Interviewer: What is the target, and where is its site?

Designer: It is a C40 family peptidase from Nesterenkonia, possibly just one domain. The site is mostly loops, with several aromatic side chains among small polar ones. All structures and effects here are computed, not measured.

Interviewer: The target sequence is: MVPASTTSESSSGGDGSVVGAAHDGLGTPYVWGGKDASGWDCSGFASWAYAQAGKDIPSNTYAMMDSMEQVSEPSPGDLVIQNGGAHVAIYVGNGQLIGANNPGVGTTMYSLDSPYWQTDMFLTA

The starting design, an 87-residue minibinder, is: QKKFKKHERDEYEELRESLEDFIIFMAQIRAQIKYLKRKIERLEKEGDKENKETLKELKEMLEFFEEAEKEQDKKFEEMYEEYLKLQ

The predicted pose of the binder on its target:
């Protein structure tokens, strides 16, 4: 029973989108300073996901905040800056983020409403 | 006027770029530590019954980032000393 519609369930799994790349990254270990799929930190993950979609963005949160457009509401694929600029994740819709959060949990899906990750702003490419 | 072999100049530039990346990454880690310490302090001051589990998780996060900071400070010092040898 599969609808023929391209609705809310994103067509992930290598479709060339940032969201698809973010889902492909789930489970990858957190590596301090890492920037590739063997292990990455938060900004390395975000930069990697954008590169899979053919887009270049900076690989650190301060350069992202300095060069990318801030928006008041996120669309799937947008960046979410958290904890005073210290963290970044990718918005994947339905109030959910994917981010490389820390060595204990690695790259995981979590809520915009997390009590551990306070949202500062949303950035769009 | 110093004369660099081509190989030494390429190694110098790669190491310099790595040090710059480390400096920026260290700033992100230190910002995270600062944020977590402030949030823990606020929650402890507010009274703590319903915050116990959140405080426990925040303290574990802080511990991860503080240990990462120490380890990466050591790596930065080693890279910086190598960089100085190429001056």
């Amino acid at each position: 029973m599969v609808p023929a519609s391209t609705t809310s369930e994103s067509s992930s799994g290598g479709d060339g989108s940032v969201v698809g790349a973010a889902h492909d990254g789930l489970g990858t270990p957190y590596v301090w300073g890492g920037k590739d799929a063997s292990g990455w930190d938060c900004s390395g993950f975000a930069s990697w996901a954008y590169a899979q979609a053919g887009k270049d963005i900076p690989s650190n949160t301060y350069a992202m905040m300095d060069s990318m457009e801030q928006v008041s509401e996120p669309s799937p694929g947008d960046l979410v800056i958290q904890n005073g600029g210290a963290h970044v994740a990718i918005y994947v819709g339905n109030g959910q983020l994917i981010g490389a959060n820390n060595p204990g949990v690695g790259t995981t899906m979590y809520s915009l409403d997390s009590p551990y990750w306070q949202t500062d702003m949303f950035l769009t490419a | 006027q110093k004369k660099f072999k081509k190989h030494e100049r390429d190694e110098y530039e790669e190491l310099r770029e790595s040090l710059e990346d480390f400096i920026i990454f260290m700033a992100q880690i230190r910002a995270q530590i600062k944020y977590l310490k402030r949030k823990i302090e606020r929650l402890e001051k507010e009274g703590d019954k319903e915050n116990k589990e959140t405080l426990k998780e925040l303290k574990e996060m802080l511990e991860f980032f503080e240990e990462a900071e120490k380890e990466q400070d050591k790596k930065f010092e080693e890279m910086y000393e190598e960089y100085l040898k190429l001056q």

With that as the template, what does p.Asp21Trp + p.Phe25Asn + p.Ala31Asn + p.Phe64Leu do to the binder?

Designer: In helix 1, Asp21 grazes target Lys35, Phe25 touches Trp32 and Gly33, and Ala31 meets Ala86. In helix 2, Phe64 covers target Asn102, Pro103 and Gly104. The mutant is predicted to be deleterious. It has no reliable placement, and no single replacement can be blamed.

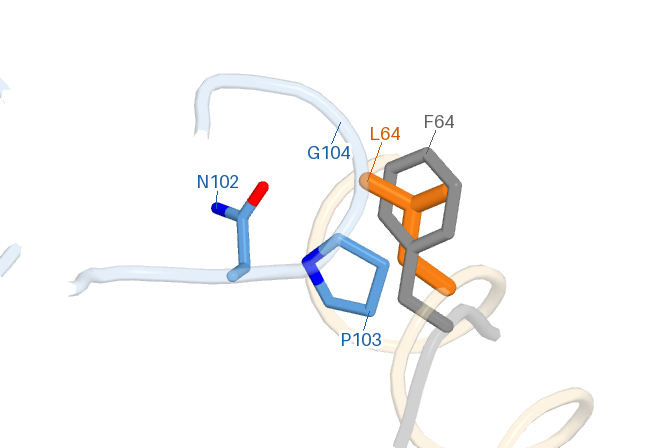
Replacement p.Phe64Leu beside Asn102, Pro103 and Gly104, with the old side chain gray, the new orange and target residues blue. Dashes in these pictures mark polar contacts in a single prediction; the text goes by what most predictions agree on, which may be fewer bonds.

Interviewer: What about p.Tyr35Phe?

Designer: Binder Tyr35 rests against target Asn83 and Gln118. The modelled interface improves greatly, making this the template. Phenylalanine keeps the same partners, so contacts don't explain the gain. Perhaps the hydroxyl was costly to bury.

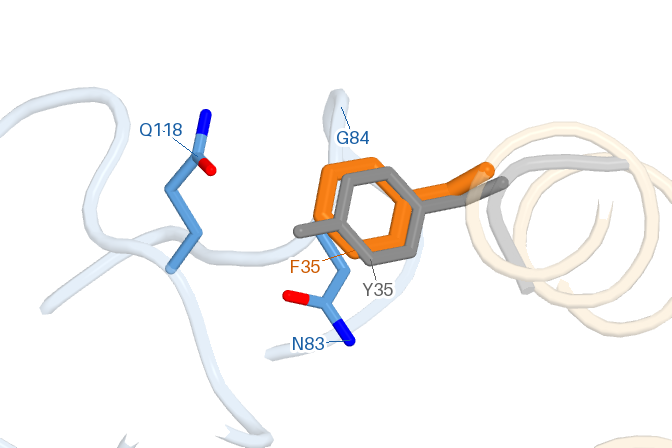
Replacement p.Tyr35Phe near target Asn83, Gly84 and Gln118.

Interviewer: And p.Phe25Ala + p.Gln32Leu + p.Leu58Ile + p.Phe64Trp?

Designer: Binder Phe25 touches target Gly33, Gln32 hydrogen-bonds to Asn83 and touches Ala86, Leu58 meets Tyr116, and Phe64 lies on Asn102 and Pro103. The modelled interface deteriorates sharply, leaving the binder's position uncertain. Leucine cannot make glutamine's hydrogen bond, one possible cause among several.

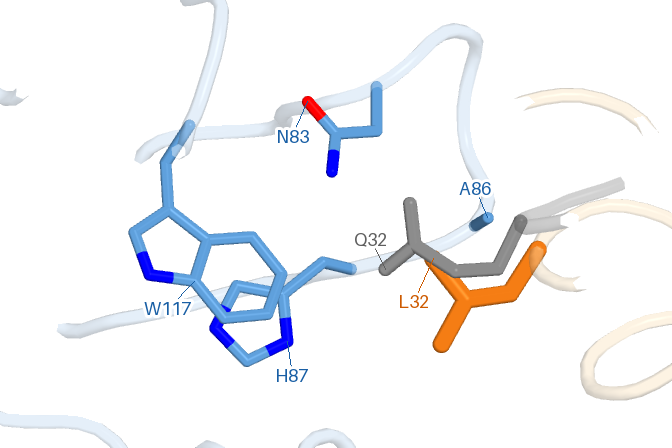
Replacement p.Gln32Leu amid target Asn83, Ala86, His87 and Trp117.

Interviewer: How does p.Phe35Asn fare?

Designer: The binder's ring sits against target Asn83 and Gln118. This replacement is predicted to be strongly deleterious, with no dependable binding mode. Small, polar asparagine probably cannot cover the same surface.

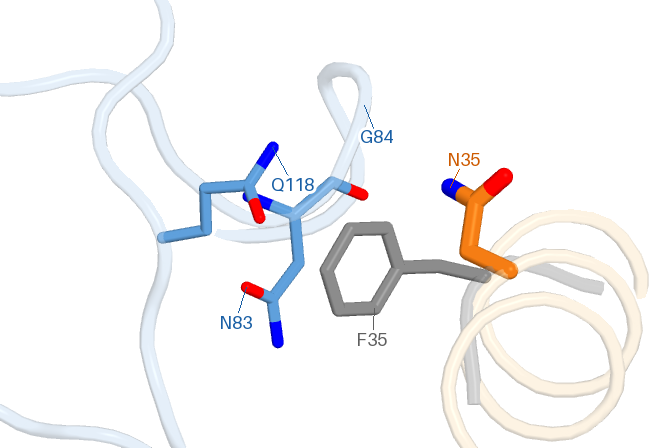
Replacement p.Phe35Asn overlaid on the template's pose, near target Asn83, Gly84 and Gln118.

Interviewer: What happens with p.Leu58Lys?

Designer: Binder Leu58 leans on target Tyr116. The modelled interface deteriorates severely, and no convincing complex emerges. A charge is presumably unwelcome where leucine supplies nonpolar packing.

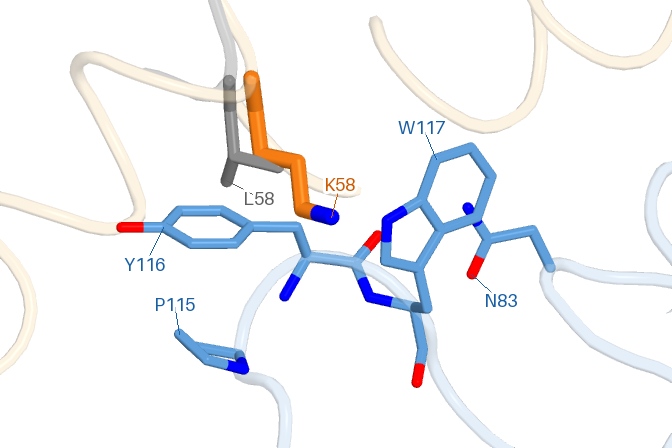
Replacement p.Leu58Lys overlaid on the template's pose, near target Asn83, Pro115, Tyr116 and Trp117.

Interviewer: Consider p.Asp21Ser + p.Ala31Ile + p.Phe35Ile + p.Phe64Trp.

Designer: Binder Asp21 brushes target Lys35, Ala31 meets Ala86, Phe35 touches Asn83 and Gln118, and Phe64 covers Asn102 and Pro103. The combination is predicted to be highly deleterious. Its docking is unresolved, and added bulk at 31 or 64 is as plausible a cause as the lost ring at 35.

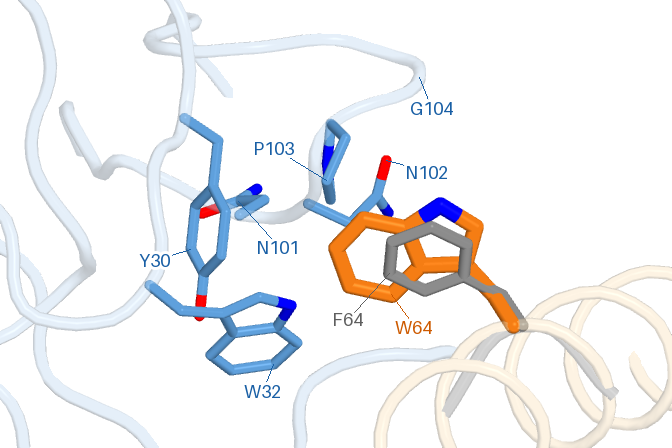
Replacement p.Phe64Trp overlaid on the template's pose, near target Trp32, Asn102 and Pro103.

Interviewer: And p.Phe35Met + p.Leu58Phe?

Designer: Binder Phe35 contacts target Asn83 and Gln118, while Leu58 contacts Tyr116. The modelled interface deteriorates greatly, with no trustworthy placement. Both new residues are hydrophobic, suggesting that shape matters at one position or both.

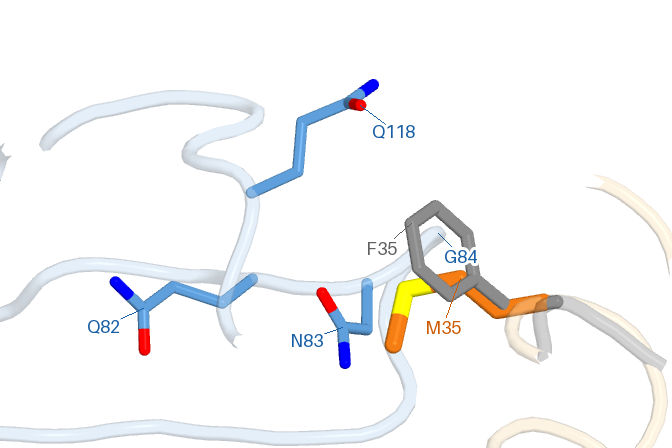
Replacement p.Phe35Met overlaid on the template's pose, near target Asn83, Gly84 and Gln118.

Interviewer: What of p.Asp21Trp + p.Phe25Gln + p.Phe35Leu + p.Met61Leu?

Designer: Binder Asp21 skims target Lys35, Phe25 touches Gly33, Phe35 meets Asn83 and Gln118, and Met61 spans Tyr116 and Trp117. This set is predicted to be strongly deleterious. No clear pose forms. Losing the ring at 35 may contribute, but its effect isn't isolated.

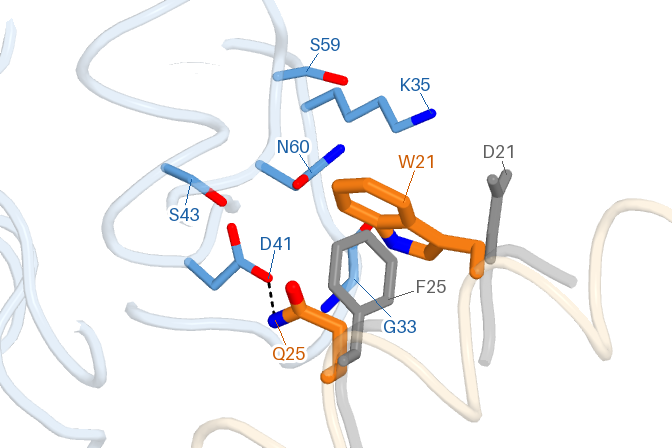
Replacements p.Asp21Trp + p.Phe25Gln near target Gly33, Lys35, Asp41 and Ser59.

Interviewer: How about p.Phe25Lys + p.Thr54Ile?

Designer: Binder Phe25 rests on target Gly33, and Thr54 only grazes Pro115 and Tyr116. The pair is predicted to be beneficial and becomes the template. Lys25 forms a salt bridge with target Asp41 and hydrogen-bonds to Ser43 and the Ser59 backbone. Ile54 packs against Pro115 and Tyr116, and binder Gln28 gains a hydrogen bond to Ser43. Either the polar pairing or the fuller packing could be responsible.

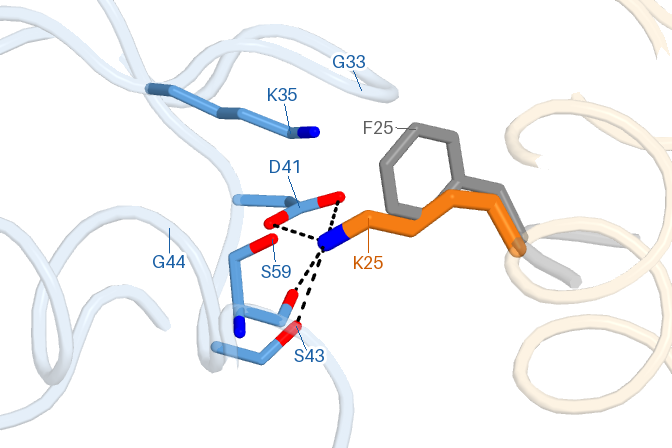
Replacement p.Phe25Lys beside target Gly33, Asp41, Ser43 and Ser59.

Interviewer: And p.Ile24Val + p.Ala31Tyr + p.Met61Trp + p.Phe65Leu?

Designer: Binder Ile24 touches target Asn60, Ala31 meets Ala86, Met61 lies on Tyr116 and Trp117, and Phe65 contacts Trp32 and Asn102. The modelled interface deteriorates drastically, and the binder finds no settled position. The large new rings may crowd the site, or the smaller residues may leave gaps.

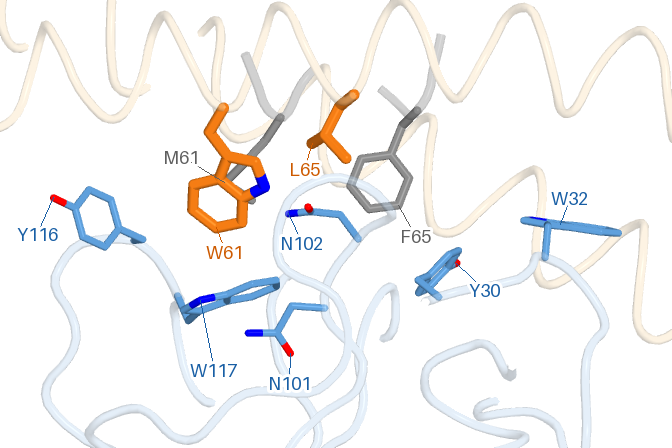
Replacements p.Met61Trp + p.Phe65Leu near target Trp32, Asn102, Tyr116 and Trp117.

Interviewer: What does p.Ser18Lys do?

Designer: Binder Ser18, in helix 1, has no lasting target contact. The replacement is predicted to be neutral, so the template stays. Lysine finds no partner either, which probably explains it.

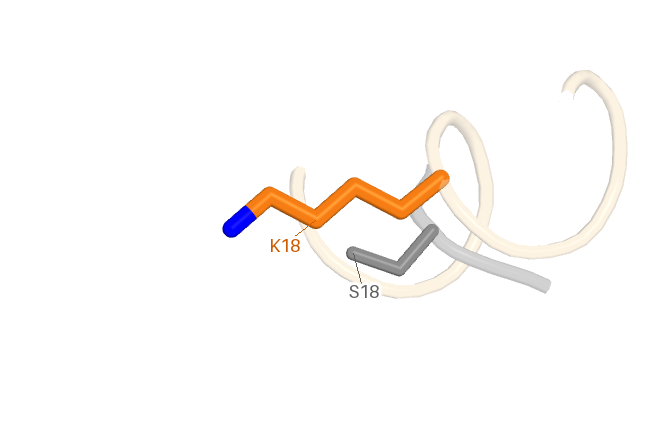
Replacement p.Ser18Lys, with no target residue close enough to draw.

Interviewer: And p.Ile54Val?

Designer: Binder Ile54 sits against target Pro115 and Tyr116. The modelled interface is essentially unchanged, and isoleucine stays. Valine reaches both partners, so a smaller branched hydrophobe apparently suffices.

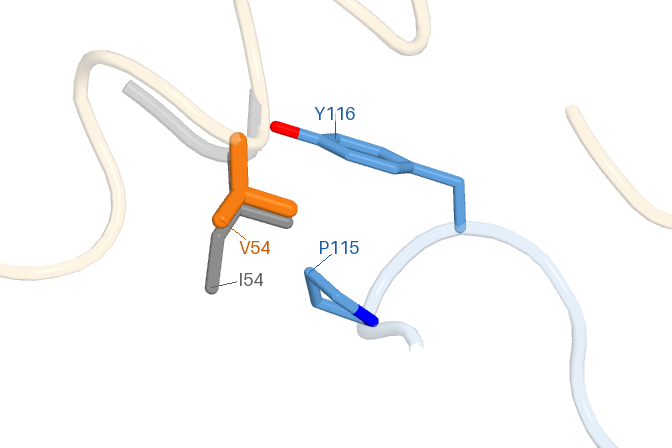
Replacement p.Ile54Val beside target Pro115 and Tyr116.

Interviewer: What about p.Phe64Glu?

Designer: Binder Phe64 now lies over target Pro103 and Gly104. The modelled interface improves, giving a new template. Glutamate keeps the Pro103 contact and hydrogen-bonds to Asn102 and the Gly104 backbone, so this loop seems to reward a hydrogen-bond acceptor. Binder Met26 also gains contact with target Trp32, and Phe65 with Trp117.

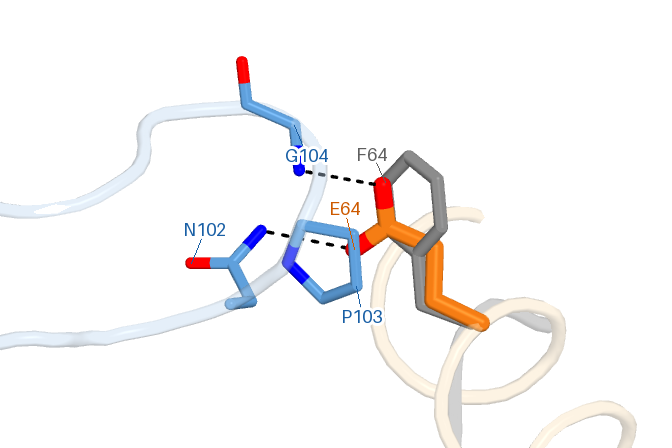
Replacement p.Phe64Glu beside target Asn102, Pro103 and Gly104.

Interviewer: Take p.Glu8Gly + p.Ile29Leu + p.Leu36Met + p.Ala68Val.

Designer: Binder Ile29 touches target Trp32, while the other three have no steady target contact. The mutant is predicted to be beneficial and is carried forward. Leu29 and Val68 both meet Trp32, Met36 reaches Trp117, and Gly8 stays clear. Binder Gln28 gains a hydrogen bond to Thr61 and contact with Ala86 but loses Asn60. Binder Lys25 and Ala27 lose packing against Asp41 and Tyr62, respectively. Better coverage of the tryptophans may explain the gain, though no replacement earns individual credit.

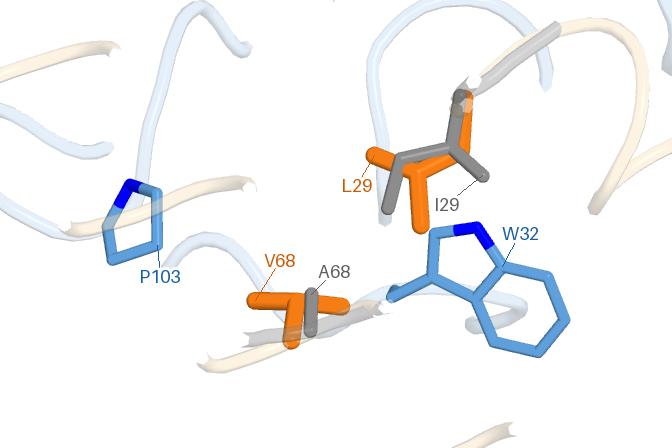
Replacements p.Ile29Leu + p.Ala68Val near target Trp32 and Pro103.

Interviewer: And p.Glu57Leu?

Designer: Binder Glu57 lies against target Tyr116. This one is predicted to be neutral and isn't kept. Leucine touches the same ring, suggesting that charge matters little here.

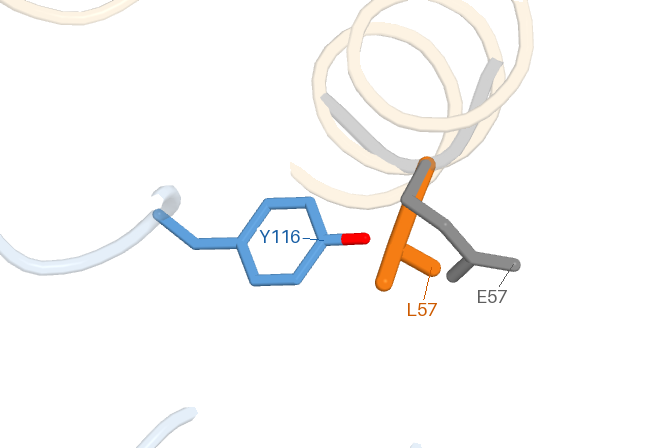
Replacement p.Glu57Leu beside target Tyr116.

Interviewer: How does p.Met26Gln + p.Phe35Lys fare?

Designer: Binder Met26 touches target Trp32, and Phe35 meets Asn83 and Gln118. The modelled interface deteriorates. Gln26 still reaches Trp32, but Lys35 retains only Asn83. Losing the ring may be the cost, although the more polar residue at 26 could contribute.

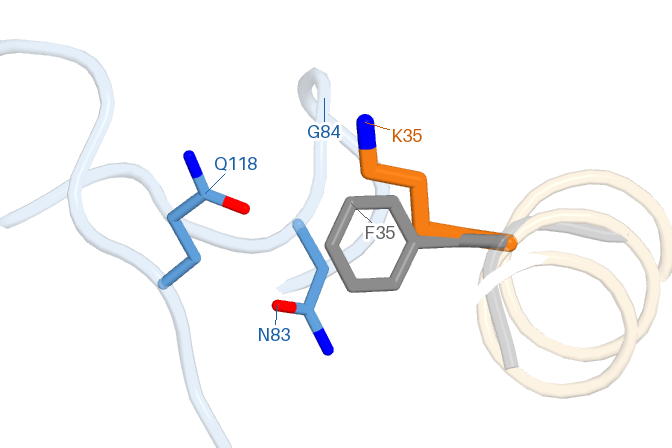
Replacement p.Phe35Lys near target Asn83, Gly84 and Gln118.

Interviewer: And p.Lys25Ile + p.Gln72Glu?

Designer: Binder Lys25 pairs with target Asp41, hydrogen-bonds to Ser43 and the Ser59 backbone, and touches Trp32, as does binder Gln72. Together the replacements are predicted to be neutral, so the template stands. Ile25 gives up the polar bonds and packs against Trp32 and Asn60. Glu72 still meets Trp32, and binder Phe65 gains Pro103. Packing may offset the lost salt bridge.

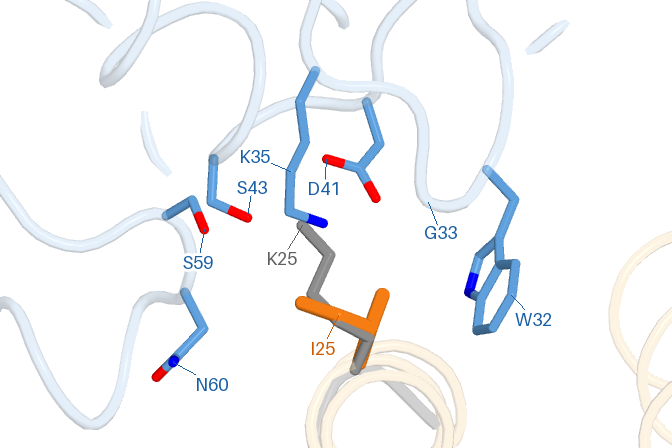
Replacement p.Lys25Ile near target Trp32, Asp41, Ser43 and Asn60.

Interviewer: Which design is best overall?

Designer: The one carrying p.Glu8Gly + p.Phe25Lys + p.Ile29Leu + p.Tyr35Phe + p.Leu36Met + p.Thr54Ile + p.Phe64Glu + p.Ala68Val. Its modelled interface is confidently placed and greatly improved over the start.

Its sequence is: QKKFKKHGRDEYEELRESLEDFIIKMAQLRAQIKFMKRKIERLEKEGDKENKEILKELKEMLEEFEEVEKEQDKKFEEMYEEYLKLQ

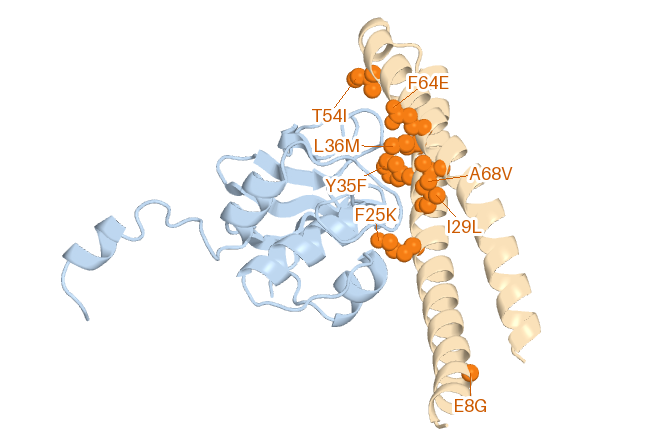
The final complex, with the target pale blue, the binder pale orange and side chains differing from the start as orange spheres.

Interviewer: So what does this target want from a binder?

Designer: The predictions favor phenylalanine at binder position 35, against target Asn83 and Gln118, and nonpolar packing around the target's aromatic residues. Binder Met26, Leu29 and Val68 cover Trp32, while Met36, Ile54, Leu58, Met61 and Phe65 cover the Pro115 to Trp117 stretch.

Polar patches take polar partners. Binder Glu64 suits the Asn102 to Gly104 loop, Gln28 bonds to Ser43 and Thr61, and Gln32 bonds to Asn83. Lys25 pairs with Asp41, although isoleucine does as well alongside Glu72. Positions 18 and 57 look tolerant, and 54 accepts valine.

The predictions argue against tyrosine or asparagine at 35 and lysine at 58. Other nonaromatic residues at 35, and bulkier ones at 31, 61 or 64, are also suspect, but that evidence comes only from combined replacements.